Computed effects of substitutions in a nanobody against a SET domain-containing protein

A single glutamate, set in an acidic loop directly after a proline, is the most distinctive feature of this site: four side chains of the starting binder gather around it. The target is a SET domain-containing protein from an unclassified Aureispira, and the binder is a nanobody of 120 residues. SET domains are best known as protein lysine methyltransferases. All structures and binding outcomes described here are computed by models; none is an experimental result. Residues are numbered sequentially along each chain.

Target sequence: MSQQIPHIFVAHSTLHGQGVFTGAKINAGSIIEICPILYLPKNDIVALQTTIINDYYFEWGTNLDAGALALGYGSIYNHSFKPNAYYNVDMENNTLSIYALRTITPGDEITINYNGDPEDDSPLWFESK
Starting nanobody sequence: QVQLQESGGGLVQPGGSLRLSCAASGSDHEIINMGWYRQTPGNQRELVATIFSGGNTKYADSLKGRFTISRENAENTVYLQMNSLKPEDTAIYYCKYMDVEPDEDYRSYWGQGTQVTVSS

Backbone model:
Amino acid sequence: MSQQIPHIFVAHSTLHGQGVFTGAKINAGSIIEICPILYLPKNDIVALQTTIINDYYFEWGTNLDAGALALGYGSIYNHSFKPNAYYNVDMENNTLSIYALRTITPGDEITINYNGDPEDDSPLWFESK
Amino acid sequence: QVQLQESGGGLVQPGGSLRLSCAASGSDHEIINMGWYRQTPGNQRELVATIFSGGNTKYADSLKGRFTISRENAENTVYLQMNSLKPEDTAIYYCKYMDVEPDEDYRSYWGQGTQVTVSS
């Protein structure tokens, strides 16, 4: 299952590379996108460690030893420690969903905290390098 | 308004087990996560475990394998199963709850805490 609200779009981000933006107001608590995932078995994760994909997949599986590449715009949302959105994983249906954490103003970039918890200010692994 | 009721703390011998529970009431919004933190005197609260609305979990590295967080969705209740308890696990354990209030913002709530004491 996939779903994407109207008026979100990809554009150049002042944060990093490309980002996802909204042309319309998004109310707090609203769903923004349901992203299907491309499942990455454990052996694929090992093979991908030297590729750019290593920086984009989410941990997945009951033992968290597999990965998922979020499709749709799911791998384009940029990180913020003051995010306006959050993500929720559904391992039963193999989706990653983006929800508004607070009301998002037209023109704003939609951001998530890659640590999962919007209040988790732990350094990201790629920032430690 | 959300109310959090923690229970299950107490005095236990080293090597023993306890099961903490946290029941959330008054919530009619979508949960982002629920979890457990602990605090010793003079220190900041530290993460123990979090369970997210999708069922995935996160644990503090030092507690991996000894503690298990679980959730009963029908009653908005999370549990922390604590096994192989050690004196250094002595702390006040706090429940944390996070949701989004529609058309407003997200919210975080903390319980009052439950004391866990591990001593011989």

The glutamate is the target's Glu119. In the starting model, the binder's Lys96 forms a salt bridge with it, Tyr106 and Ser108 hydrogen-bond to it, and Met98 packs against it and the neighbouring Pro118. Nearby, the binder's Lys58 pairs with the target's Asp120, Asn33 hydrogen-bonds to Asp117, and Phe52 lies on Gly116 and Asp117. The rest of the site is less acidic. Binder Ile32 and Val100 cover the target's Tyr86, while Asp105 forms a salt bridge with Arg102. This starting design is the first incumbent.

The first mutant combines two substitutions, phenylalanine 52 to methionine in CDR2 and tyrosine 106 to tryptophan in CDR3. Phe52 packs on the target's Gly116 and Asp117. Tyr106 packs on Leu101, Arg102 and Glu119, hydrogen-bonds to Glu119 and pairs with Leu101 backbone to backbone. Predicted binding is reduced, and the starting design remains the incumbent. Met52 now touches Tyr86 and Gly116, and Trp106 keeps its packing but neither hydrogen bond. The lost polar contacts may explain the result, although the two substitutions cannot be separated.

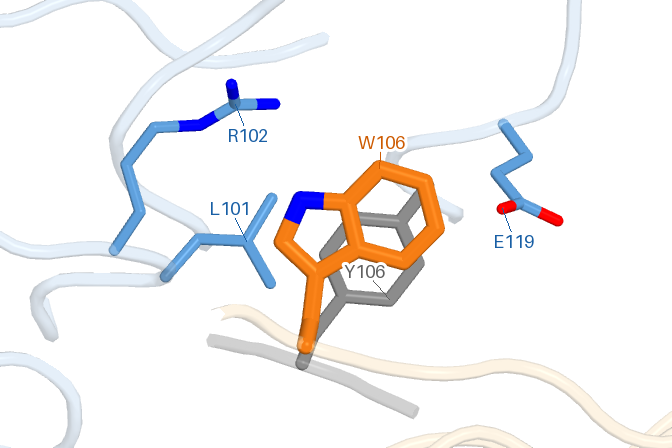
Close-up of tyrosine 106 to tryptophan, with the old side chain in gray, the new one in orange and the target's Leu101, Arg102 and Glu119 in blue. Each close-up shows one of several predicted models, with close polar atoms joined by dashes; the discussion ignores those that don't recur across predictions.

The next mutant carries glutamate 104 to arginine in CDR3. Glu104 sits at the edge of the interface, making only marginal contact with the target's Ala28, Arg102 and Thr103. Predicted binding is unchanged, so the substitution is not carried forward. Arg104 is equally peripheral, grazing Ala28 and Leu101. With so little contact before or after, even a reversal of charge probably has little to act on.

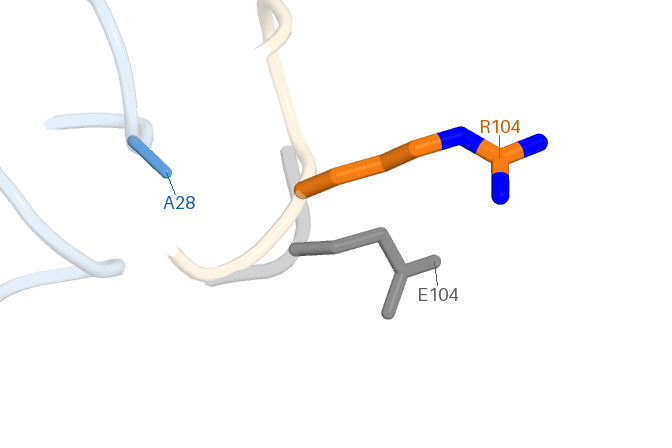
Close-up of glutamate 104 to arginine beside the target's Ala28.

Another double mutant pairs glutamate 30 to arginine in CDR1 with aspartate 103 to glycine in CDR3. Glu30 has no steady contact with the target. Asp103 packs on and hydrogen-bonds to Asn27, and also pairs with Ala28 through the backbone. The mutant is a better predicted binder and becomes the incumbent. Arg30 now packs on Tyr99, Gly103 retains the backbone bond to Ala28, and the binder's Ile32 additionally reaches Pro118. The new arginine–tyrosine contact may outweigh the loss at Asn27, but the pair's gain cannot be assigned to either substitution.

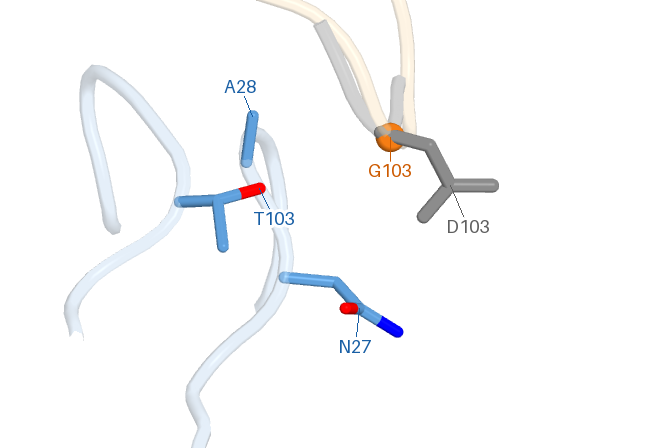
Close-up of aspartate 103 to glycine near the target's Asn27, Ala28 and Thr103.

On this new background, serine 53 to glycine in CDR2 is combined with lysine 96 to arginine in CDR3. Ser53 hydrogen-bonds to the target's Asn88, and Lys96 now forms salt bridges with both Asp117 and Glu119. The predicted effect is neutral, and the incumbent stands. Arg96 preserves both salt bridges, as its matching positive charge would suggest. Gly53 hardly meets Asn88, and Ser108 loses its hydrogen bond to Glu119, while Arg30 gains one to Tyr99.

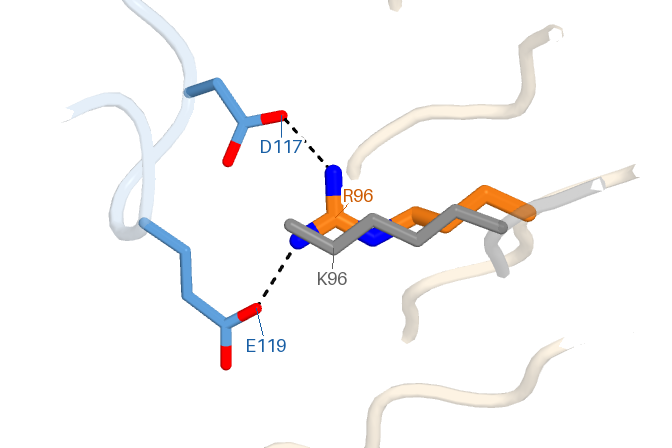
Close-up of lysine 96 to arginine facing the target's Asp117 and Glu119.

Glycine 54 to asparagine, in CDR2, is tested alone. Gly54 has no side chain to offer, but its backbone hydrogen-bonds to the target's Asn88. Predicted binding is greatly reduced, and the incumbent is retained. The side chains of Asn54 and the binder's Asn56 both hydrogen-bond to the backbone of Val89, yet the Gly54 bond to Asn88 disappears, as do the contacts of Arg30 with Tyr99 and Ile32 with Pro118. A likely reason is that the added side chain needs room that glycine leaves free.

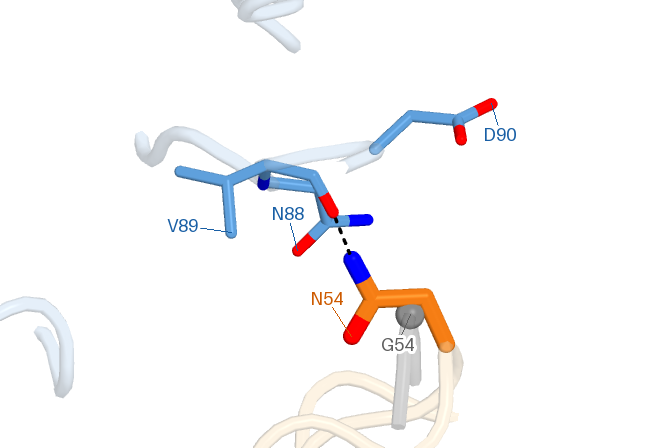
Close-up of glycine 54 to asparagine near the target's Asn88, Val89 and Asp90.

The same glycine changes again in a mutant joining glycine 54 to glutamate with serine 108 to asparagine in CDR3. Gly54 holds Asn88 through its backbone, and Ser108 hydrogen-bonds to the target's Glu119. This is a much poorer predicted binder, and neither substitution is kept. Asn108 still hydrogen-bonds to Glu119. Glu54 packs on Asn88 and Val89 but brings its negative charge close to Asp90, a repulsion that may contribute to the loss, though the paired design leaves the shares open.

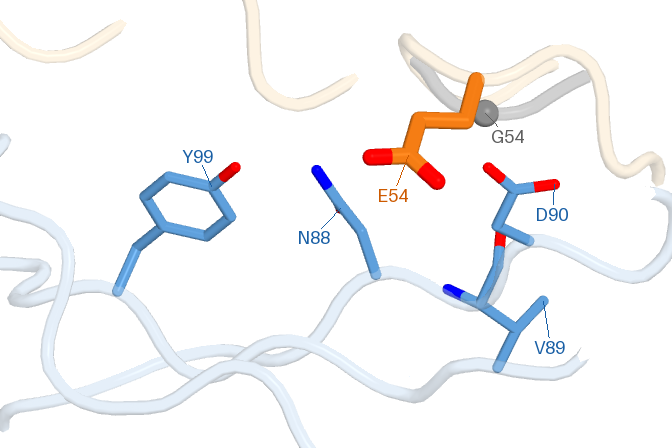
Close-up of glycine 54 to glutamate near the target's Asn88, Val89, Asp90 and Tyr99.

Methionine 98 to arginine alters the centre of the CDR3 contact with the acidic loop. Met98 lays a flexible, nonpolar side chain against the target's Pro118 and Glu119. The predicted effect is strongly negative, and the incumbent stays in place. The model does not settle on a reliable placement for this mutant, so its new contacts cannot be read. Arginine could in principle attract Glu119, but it is probably a poor substitute for methionine's nonpolar contact with Pro118.

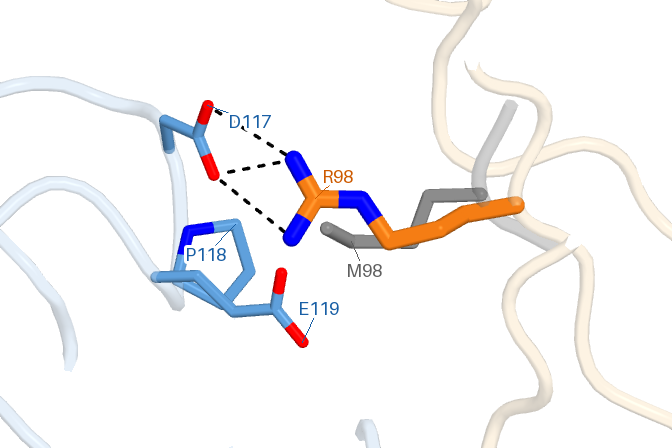
Close-up of methionine 98 to arginine near the target's Asp117, Pro118 and Glu119.

Two contact residues are shortened together in the mutant with phenylalanine 52 to serine and aspartate 105 to serine. Phe52 packs on the target's Gly116 and Asp117, while Asp105 packs on Arg102. Predicted binding falls sharply, and the incumbent is unchanged. No dependable pose emerges for either serine. The likely cost is the loss of aromatic surface at one position, of a negative charge facing Arg102 at the other, or of both.

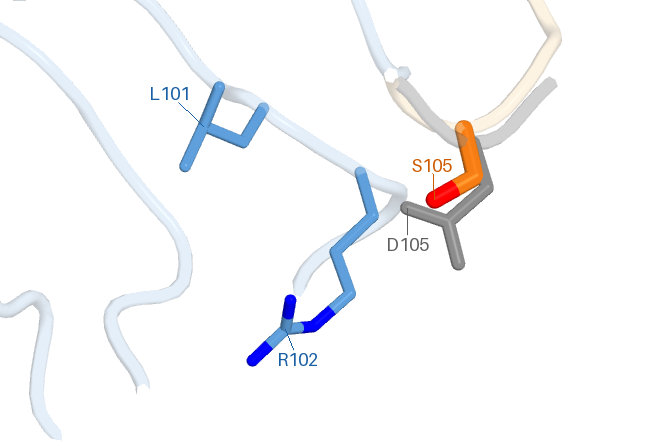
Close-up of aspartate 105 to serine near the target's Leu101 and Arg102.

Isoleucine 32 to proline is a single substitution in CDR1. Ile32 packs its branched, nonpolar side chain on the target's Tyr86 and Pro118. The mutant is a far poorer predicted binder and is not adopted. Its placement on the target is too uncertain to yield contacts. Proline is smaller and restricts the backbone, so it may disturb both the packing and the shape of the loop.

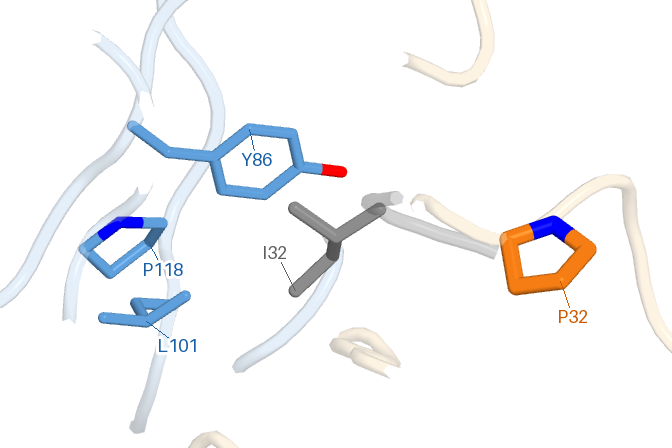
Close-up of isoleucine 32 to proline, laid onto the earlier design's pose, with the target's Tyr86, Leu101 and Pro118.

A further CDR1 mutant has isoleucine 32 to valine together with asparagine 33 to aspartate. Ile32 covers the target's Tyr86 and Pro118, and Asn33 hydrogen-bonds to Asp117. Predicted binding is unchanged, and the incumbent is kept. Val32 maintains both contacts, in keeping with its similar shape and nonpolar character. Asp33 packs on Asp117 but places like charges close together; the contacts do not explain why this carries no visible penalty.

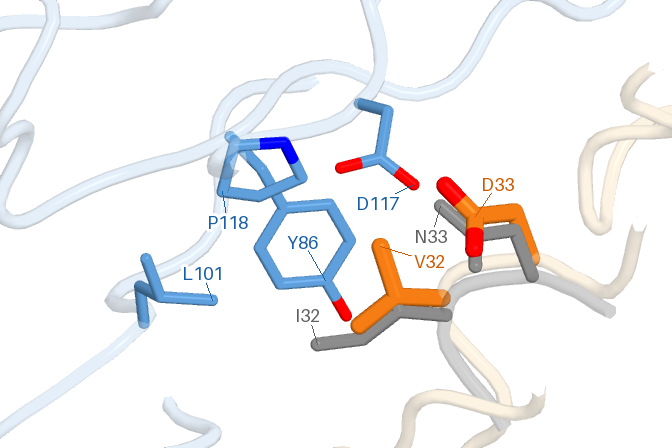
Close-up of isoleucine 32 to valine and asparagine 33 to aspartate near the target's Tyr86, Leu101, Asp117 and Pro118.

Asparagine 56 to threonine tests the far side of CDR2, where Asn56 packs on the target's Val89. The result is level with the incumbent, which is not replaced. Thr56 still packs on Val89 and adds Met91, while the binder's Arg30 gains a hydrogen bond to the backbone of Gly29. Threonine is close to asparagine in size and adds a methyl group, which probably suits this nonpolar patch without altering the interface much.

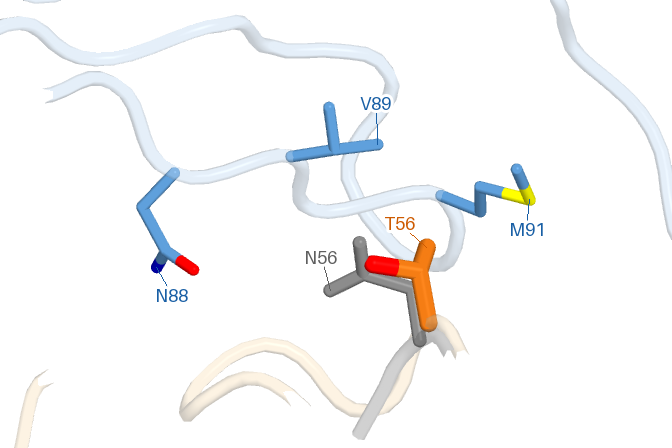
Close-up of asparagine 56 to threonine near the target's Asn88, Val89 and Met91.

Proline 102 to valine, in CDR3, replaces a residue that only brushes the target's Ala28. Predicted binding shows no real change, and proline remains in the incumbent. Val102 skims Ala28, Gly29 and Ser30 without settling firmly on any of them. Elsewhere, Arg30 gains a hydrogen bond to the backbone of Gly29, and Val100 no longer packs on Ala28. The valine side chain may simply be too short to establish a firm contact here.

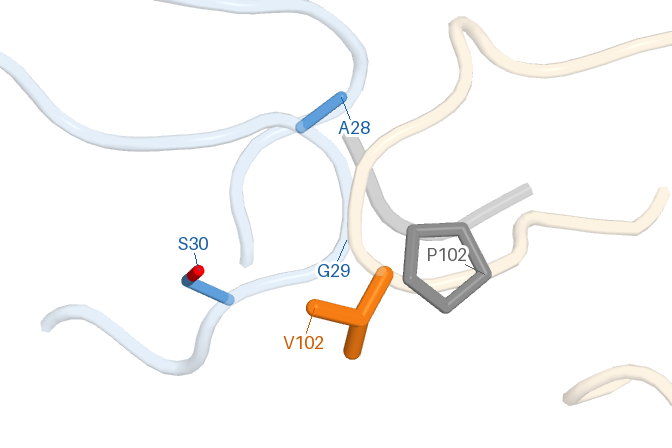
Close-up of proline 102 to valine near the target's Ala28, Gly29 and Ser30.

The neighbouring pair is then altered together: glutamate 101 to lysine and proline 102 to leucine. Both original residues make only slight contact with the target's Ala28. Predicted binding is improved, and this mutant becomes the incumbent. Lys101 stays peripheral, near Ala28 and Gly29, but Leu102 packs on Ser30. As in the valine mutant, Arg30 bonds to the backbone of Gly29 and Val100 leaves Ala28, so those shifts alone seem unlikely to account for the gain. Leucine's longer nonpolar side chain is a plausible contributor, but the effect of Lys101 is not isolated.

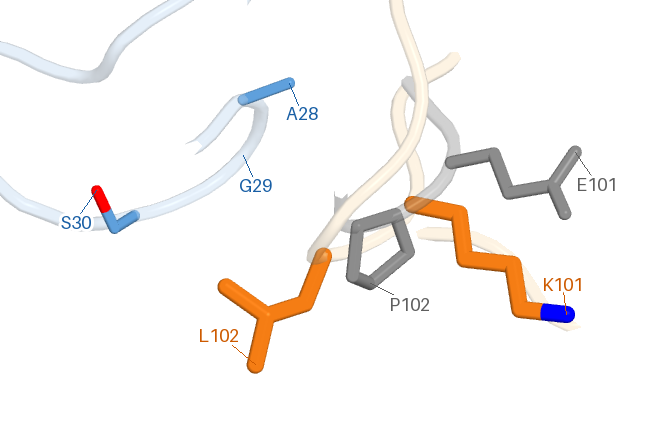
Close-up of proline 102 to leucine and glutamate 101 to lysine near the target's Ala28, Gly29 and Ser30.

Histidine 29 to glycine is a CDR1 substitution away from the direct interface, as His29 has no steady contact with the target. The mutant is a better predicted binder than the incumbent and takes its place. Gly29 also has no steady contact, and no other contact changes. The modelled interface therefore does not explain the improvement.

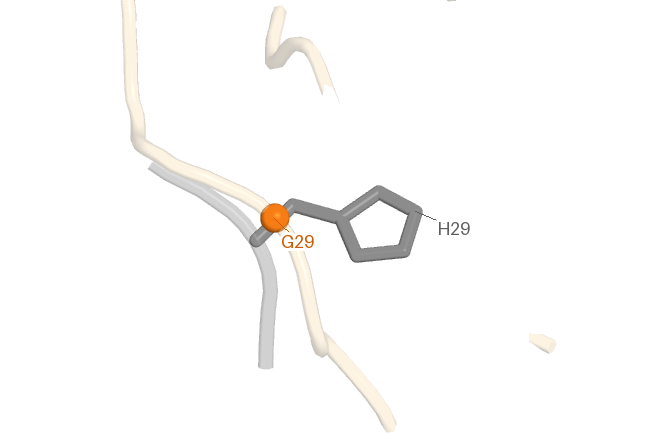
Close-up of histidine 29 to glycine, where no target residue lies close enough to be drawn.

In the next mutant, serine 53 to arginine joins leucine 102 to threonine. Ser53 hydrogen-bonds to the target's Asn88, and Leu102 packs on Ser30. Predicted binding is reduced, leaving the incumbent as it was. Arg53 merely grazes Asn88, and Thr102 retreats to a slight contact with Ala28. Threonine's shorter, more polar side chain may give up the packing that leucine provides, but the large arginine could equally contribute.

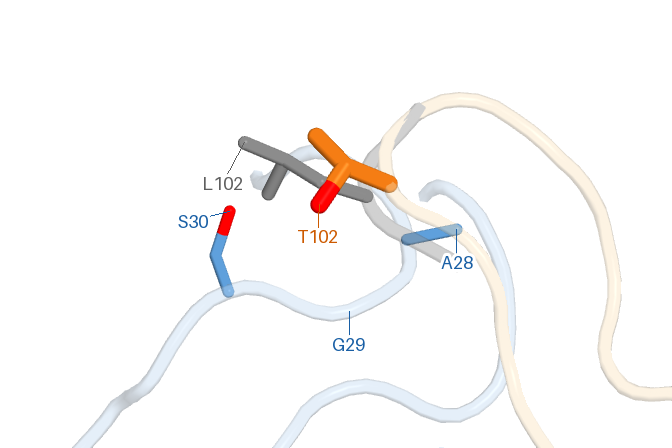
Close-up of leucine 102 to threonine near the target's Ala28, Gly29 and Ser30.

Arginine 107 to serine removes a long, positively charged side chain from CDR3. Arg107 makes no steady contact with the target. The predicted effect is negligible, and the incumbent is retained. Ser107 likewise makes no steady contact, which fits a position that contributes little directly to the interface.

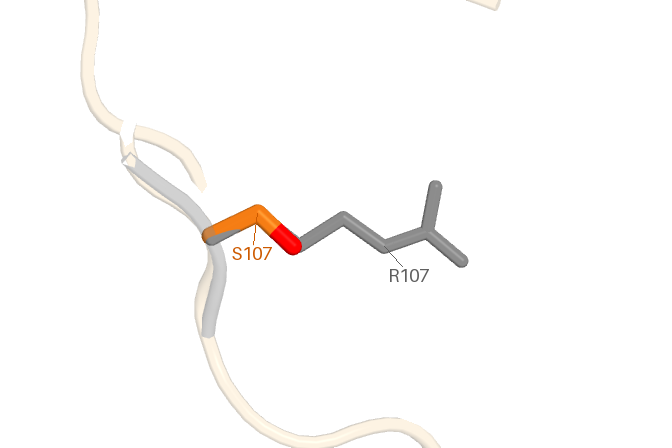
Close-up of arginine 107 to serine, where no target residue lies close enough to be drawn.

Glutamate 104 to isoleucine returns to the edge of CDR3, where Glu104 only skirts the target's Ala28 and Leu101. The predicted effect is strongly negative, and the substitution is rejected. No trustworthy pose is available for Ile104. Because arginine is tolerated here on the earlier background, loss of negative charge alone is an unlikely cause; the position may instead favor a polar side chain.

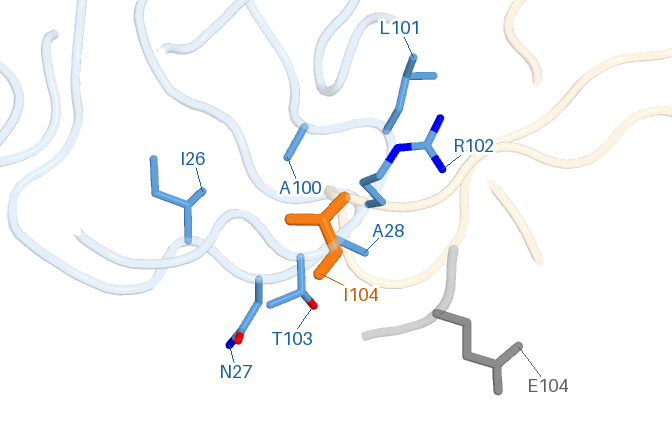
Close-up of glutamate 104 to isoleucine, laid onto the earlier design's pose, with the target's Ile26, Asn27, Ala28, Ala100, Leu101, Arg102 and Thr103.

The overall best design is therefore the incumbent carrying histidine 29 to glycine, glutamate 30 to arginine, glutamate 101 to lysine, proline 102 to leucine and aspartate 103 to glycine. It is a far better predicted binder than the starting design, and its modelled interface is confident.

Final nanobody sequence: QVQLQESGGGLVQPGGSLRLSCAASGSDGRIINMGWYRQTPGNQRELVATIFSGGNTKYADSLKGRFTISRENAENTVYLQMNSLKPEDTAIYYCKYMDVKLGEDYRSYWGQGTQVTVSS

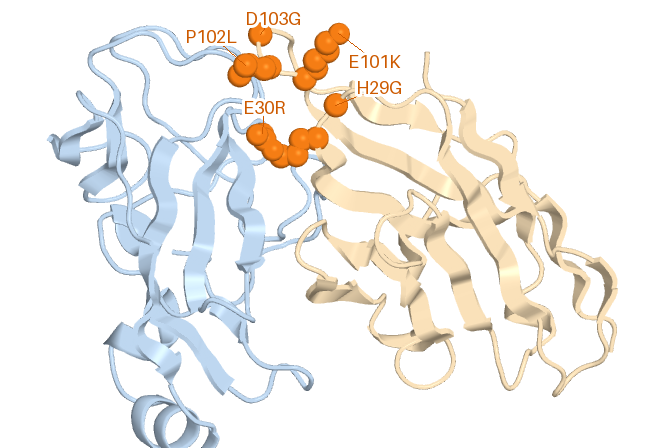
The whole final complex, with the target in pale blue, the binder in pale orange and the side chains that differ from the start shown as orange spheres.

Taken together, the predictions favor a binder that matches the target's acidic loop with positive charge while keeping nonpolar contact with Pro118. Lysine at 96 serves the first need, and arginine keeps the same salt bridges; Lys58 pairs with Asp120 but is never varied. Methionine at 98 serves the second, where arginine is strongly disfavored. Tyrosine at 106 combines packing with hydrogen bonding to Glu119, and phenylalanine at 52 covers Gly116 and Asp117. Replacements at both positions occur only in poorer pairs, so their individual importance remains uncertain. The same doubt applies to Asp105, whose negative charge suits the target's Arg102.

Around the target's Tyr86, position 32 favors a branched nonpolar residue: isoleucine and valine are both compatible, whereas proline is not. Position 54 favors glycine, since both mutants that add a side chain there are much poorer predicted binders, one of them with a second substitution. Position 53 seems to accept serine or glycine, while arginine appears only in a poorer pair.

Along the target's 28 to 30 stretch and Tyr99, the favored combination is Arg30 with Gly103, plus Lys101 with Leu102. Neither pair is separated into individual effects, though valine alone at 102 brings no gain. Glycine at 29 helps for reasons the contacts do not show. At 104, glutamate or arginine is preferable to isoleucine, even though the position touches the target only lightly. Positions 56 and 107 tolerate the substitutions tried. The main features to avoid are side chains at 54, proline at 32, arginine at 98 and isoleucine at 104.